Water competes for almost everything this site offers. It is built mostly from loops rich in aspartate, glutamate, serine and threonine, with a few tyrosines and an isoleucine among them, and a binder must make up for the water it strips from each polar group it covers. The target was the C-terminal domain of SAGA-associated factor 29kDa (SGF29) from Drosophila melanogaster.

Target sequence: GNYVAKVGDNVAALAKGIDEEENWILAEVVQFLHRQNKYDVIDIDEEQKDRHVLSKRKVIPLPLMRANPETDGHALFPKDTVVMALYPQTTCFYKAIVHRLPQTATEDYEVLFEDSSYTNGYAEPLPVAQRYVIAYRPTKKG

The starting design, a helical minibinder of 84 residues: QEEAERRRRGRAFLAKYRAAREAGQSALAFLAENMDSAEEAKALLKDLQAIANDPNSREEIKQLMKHLRIFVQLRRQQRRLQQQ

All structures and binding effects described here were inferred by computation, not observed in experiments.

The first candidate carried A38→E in binder helix 3, and its predicted binding was on par with that of the parent sequence, meaning the best design so far. Neither side chain touched the target consistently. Contacts shifted around target S116 to Y118 with no net benefit, and the parent stayed as it was.

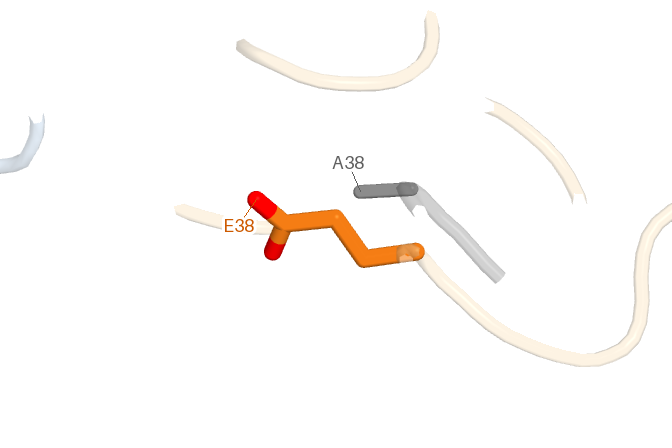
A38→E, with the old side chain gray and the new one orange; target residues, blue in these close-ups, are too distant to appear here. In every panel, a dashed line is a polar contact in that particular model; the description keeps to bonds found in a majority of the models.

With R75→Q in helix 4, engagement with the target was likely to be preserved. This helix supplied most of the interface, but neither residue at position 75 made a lasting contact, which may be why the charge was dispensable. The swap was not kept.

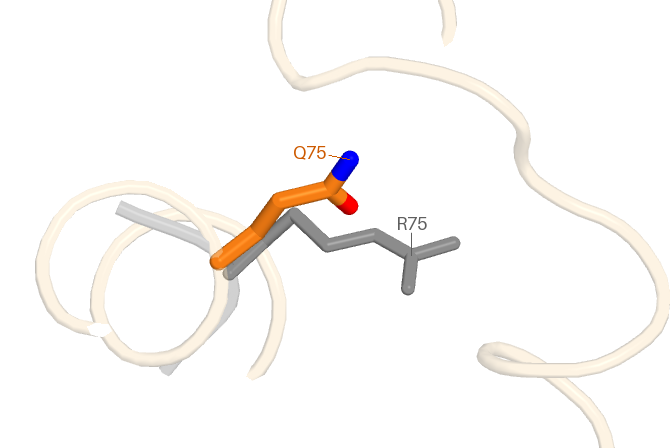
R75→Q, with no target residue near enough to draw.

What I70→K did was reduce predicted binding. The isoleucine, also in helix 4, had rested against target Y87 and Y94, whereas the lysine variant could not be placed reliably. A charged group was probably a poor replacement for compact hydrocarbon against those rings, and I70 stayed.

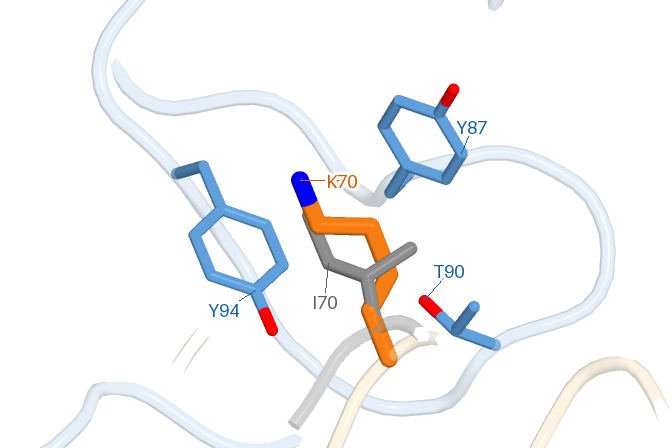
I70→K beside target Y87, T90 and Y94.

With Q73→H, a turn further along, the binder was predicted to grip worse. Glutamine had hydrogen-bonded to target D45 and to the side chain and backbone of T91, while leaning on T90. The histidine model was too uncertain to read, but a rigid ring plausibly could not reproduce the geometry of a flexible amide. Q73 stayed.

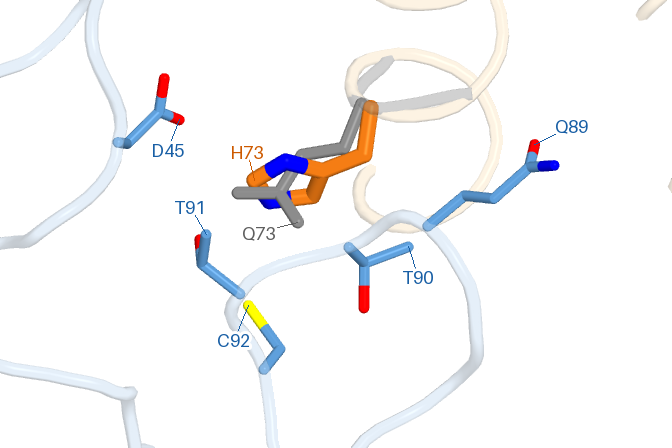
Q73→H with target D45 and Q89 through C92.

The next candidate combined G10→A, K42→E, K62→R and R75→Q, and computed affinity rose sharply. None of the old residues had held a stable contact, and neither did A10 in helix 1 or Q75. In helix 3, however, E42 now lay against target I18 and hydrogen-bonded to target Q48, while R62 in helix 4 formed a salt bridge with target E114.

Elsewhere, binder R21 traded its bond to the backbone of target S116 for links to D115 and S117, binder L28 settled against target Y87, and binder S26 and A27 let go. This comparison alone could not assign the credit. The candidate became the parent sequence, with all four swaps.

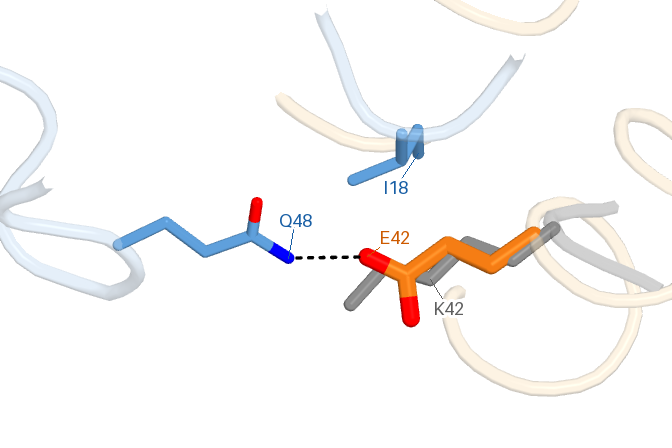
K42→E with target I18 and Q48.

For the K66→I variant, modelled binding was weaker than the new parent's. This helix 4 lysine had rested on target Y94 while giving target E114 a salt bridge and a backbone hydrogen bond. Isoleucine kept only the tyrosine contact, and binder Q63 lost its bond to E114 too. The charged tip apparently mattered, and K66 was retained.

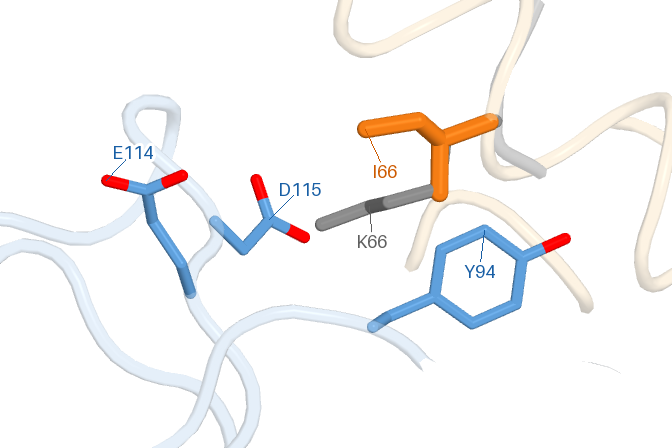
K66→I near target Y94, E114 and D115.

When the binder took on E42→K, Q49→P, E59→A and Q73→L together, its expected engagement was severely impaired. K42 exchanged target I18 and Q48 for a salt bridge to E47. P49 gave up target D19 and only grazed E21, and A59 lost target S116. L73 touched target T90 and C92 but could not hydrogen-bond to D45 or T91. Binder R62 and K66 also lost their salt bridges to target E114. No single swap could be blamed, and the set was dropped.

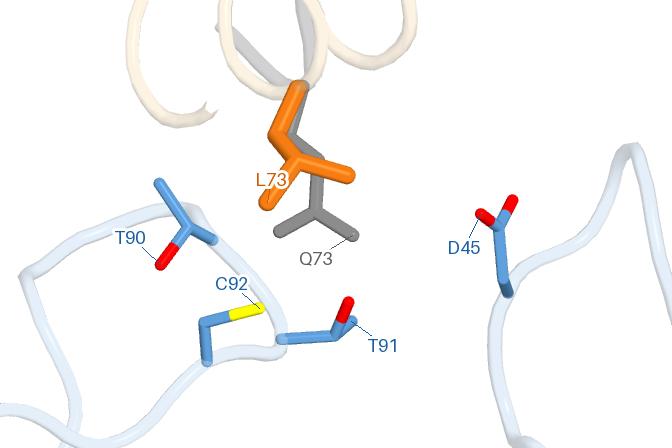
Q73→L, one of the combined swaps, with target D45, T90, T91 and C92.

R69→H, in helix 4, essentially left predicted binding as it was. Arginine had paired with target D19 and hydrogen-bonded to N23; histidine instead met target C92 and bonded to Y94. The new contacts seemed to offset the losses, which included the bond from binder Q73 to target D45. The parent kept R69.

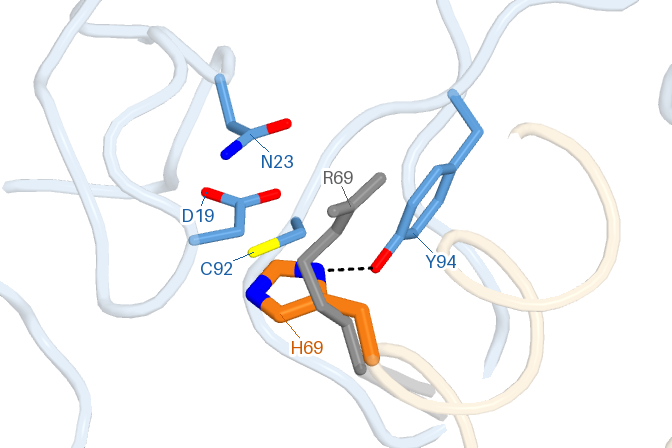
R69→H among target D19, N23, C92 and Y94.

With Q49→K in helix 3, the modelled grip improved. Both residues lay against target D19 and hydrogen-bonded to its backbone, so the contacts did not explain the gain. A positive charge near the target's acidic D19 to E21 stretch may have helped at longer range. K49 entered the parent sequence.

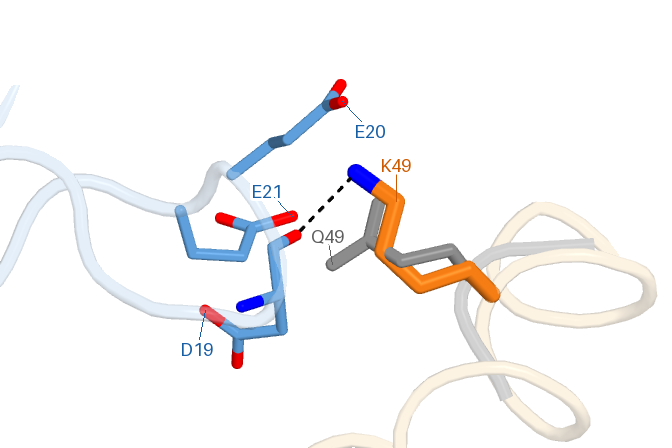
Q49→K beside target D19, E20 and E21.

Q73→A lowered predicted affinity steeply. A methyl group could supply none of glutamine's hydrogen bonds to target D45 and T91, and the model found no dependable placement for the variant. Losing both polar bonds and packing was the likely cause, and the swap was discarded.

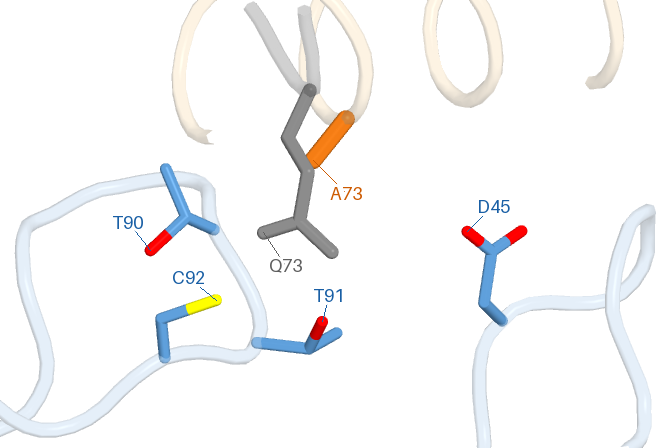
Q73→A with target D45, T90, T91 and C92.

The I70→M variant was predicted to bind far less strongly. Methionine still reached target Y87 and Y94, but binder R21 lost its hold on target D115 and S117, while binder S26 and A27 regained their starting contacts. Isoleucine's branched shape may have seated the helix in a way that neither long, flexible replacement could. I70 remained.

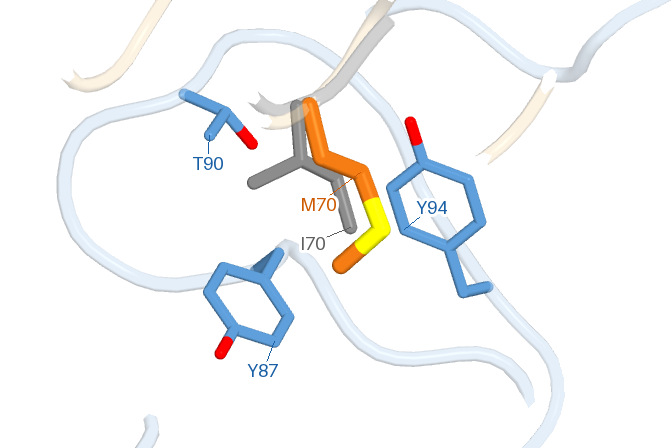
I70→M against target Y87, T90 and Y94.

For E42→S, computed binding was level with the parent's. Glutamate had packed against target I18, which the shorter serine scarcely reached. That contact therefore seemed to contribute little, or was offset by binder L45 meeting target D19. The swap was not carried forward.

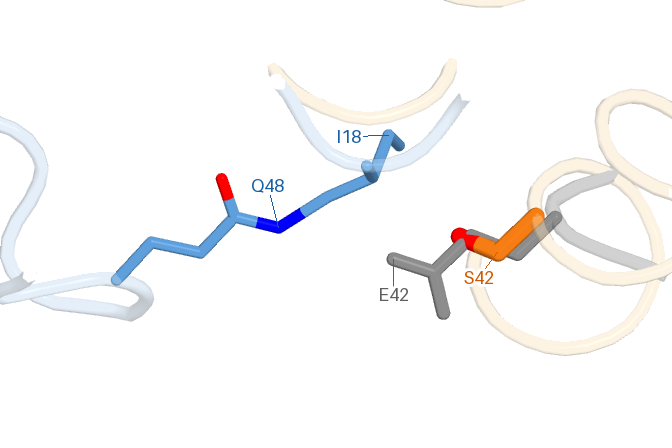
E42→S with target I18 and Q48.

On taking R62→K, the binder was expected to engage the target much more poorly. The salt bridge to target E114 disappeared, and the lysine sat near the like charge of target K141. Arginine's longer reach and broad guanidinium group probably suited E114 better. Because this reversed one of the four swaps adopted together, it pointed to R62 as a major part of that gain, and R62 stayed.

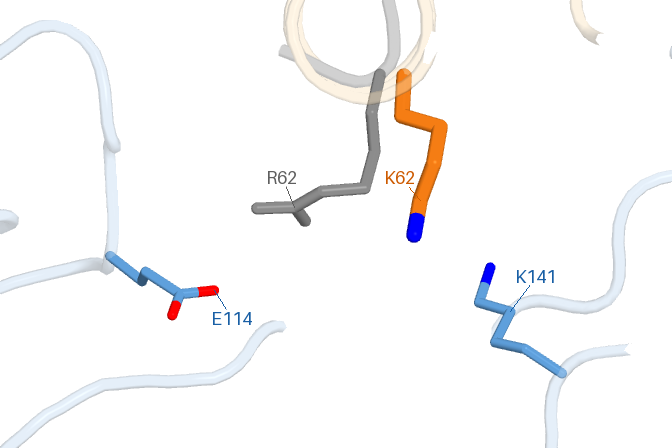
R62→K with target E114 and K141.

What K49→P did was boost predicted binding slightly. Proline lost the hydrogen bond to the backbone of target D19 but still rested on that residue. Meanwhile binder L45 gained contact with target D19, binder K46 with target I18, and binder R69 bonded to target N23. Proline often bends a helix, and may have nudged helix 3 into a closer fit that outweighed the lost charge. P49 joined the parent sequence.

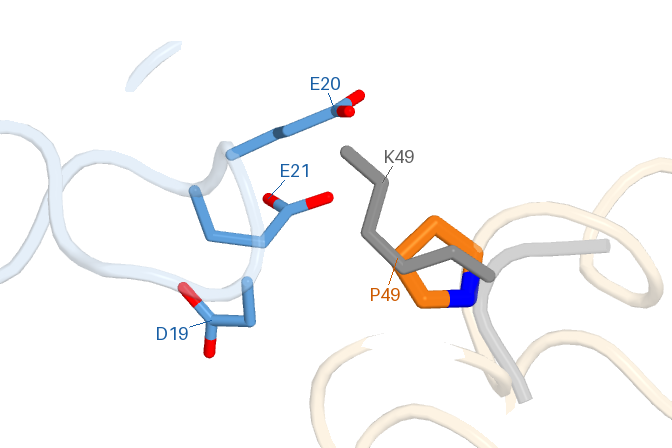
K49→P beside target D19, E20 and E21.

With K46→R, a turn earlier in helix 3, the predicted grip was worse. Both side chains lay on target I18. Binder R69 shifted its packing from target N23 to C92, but the contacts offered no clear reason for the decline. K46 was kept.

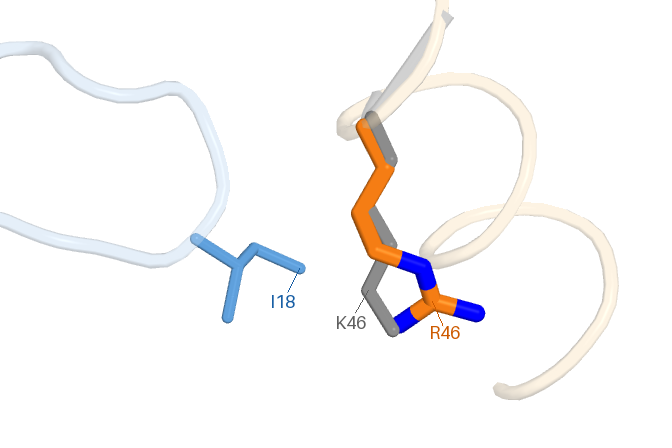
K46→R next to target I18.

M65→I in helix 4 kept modelled affinity about unchanged. Either hydrophobic side chain could lie against target D19. Binder E42, L45 and K46 lost contacts with the target's I18 and D19 at no evident cost, a reason not to read much into that packing. The parent retained methionine.

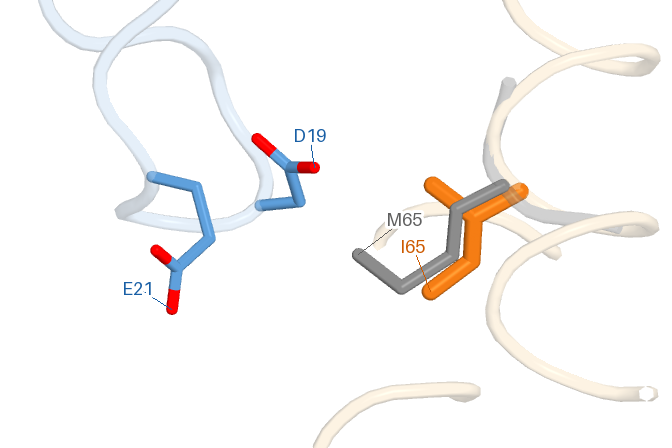
M65→I with target D19 and E21.

The variant with Q73→L alone was predicted to bind less strongly. Leucine packed against target T90 and C92 but forfeited the hydrogen bonds to D45 and T91, and new salt bridges from binder R76 to target D45 and E47 did not make up the difference. Taken with histidine and alanine, this suggested that the amide itself mattered. Q73 stayed.

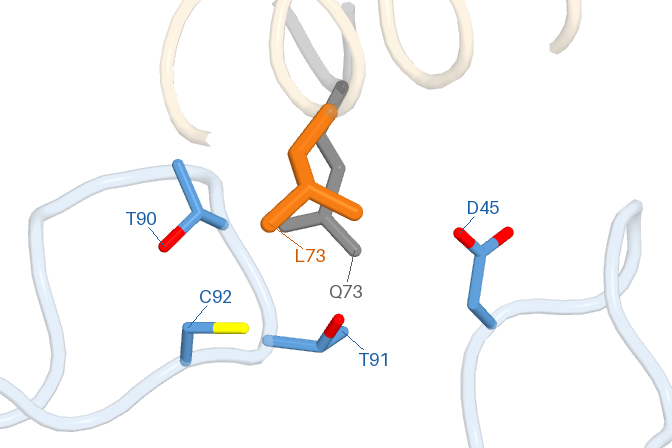
Q73→L with target D45, T90, T91 and C92.

For E42→K on its own, expected binding matched the parent's. Lysine kept the contact with target I18 and lost the hydrogen bond to Q48, while binder R76 and R79 found salt bridges on the target's acidic D45 to E47 loop. Position 42 appeared to tolerate either charge, and the parent was left unchanged.

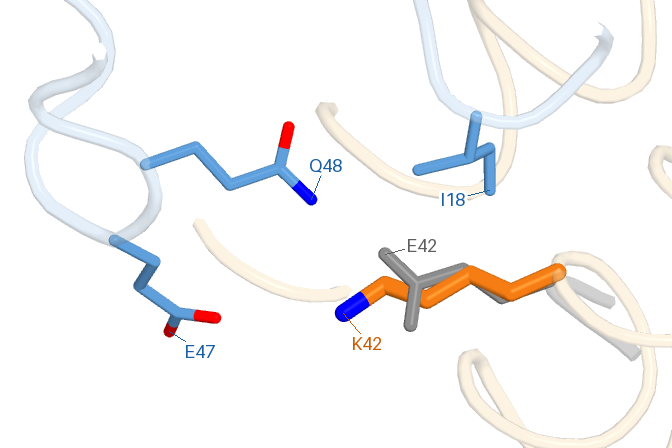
E42→K with target I18, E47 and Q48.

The best design overall was therefore the one produced by K49→P. It differed from the start by G10→A, K42→E, Q49→P, K62→R and R75→Q, and was predicted to bind far better, through a confidently modelled interface.

Final sequence: QEEAERRRRARAFLAKYRAAREAGQSALAFLAENMDSAEEAEALLKDLPAIANDPNSREEIRQLMKHLRIFVQLQRQQRRLQQQ

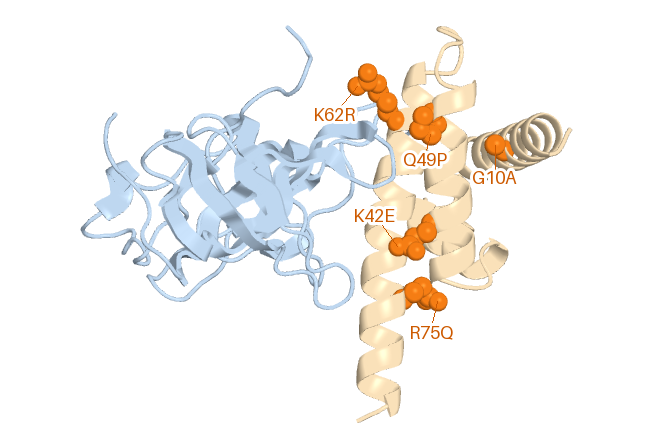
The whole final complex, with the target pale blue, the binder pale orange and the side chains that differ from the start as orange spheres.

The predictions favored a binder anchored by helix 4. They preferred branched, hydrophobic isoleucine at 70 against target Y87 and Y94, glutamine at 73 for hydrogen bonding around target T91, and lysine at 66 to span target Y94 and E114. Arginine was strongly preferred to lysine at 62, although its salt bridge to target E114 was not among the final model's contacts, so that explanation remained tentative. Binder R21 and L28 added contacts but were never varied.

Along the target's I18 and D19 loop, the models favored lysine over arginine at binder position 46, and proline at 49 with lysine close behind. Binder positions 38, 42, 65, 69 and 75 tolerated the swaps tried. The predictions argued against removing the amide at 73 or the charge at 66, putting a long or charged side chain at 70, and assuming that lysine and arginine are interchangeable on this acidic surface.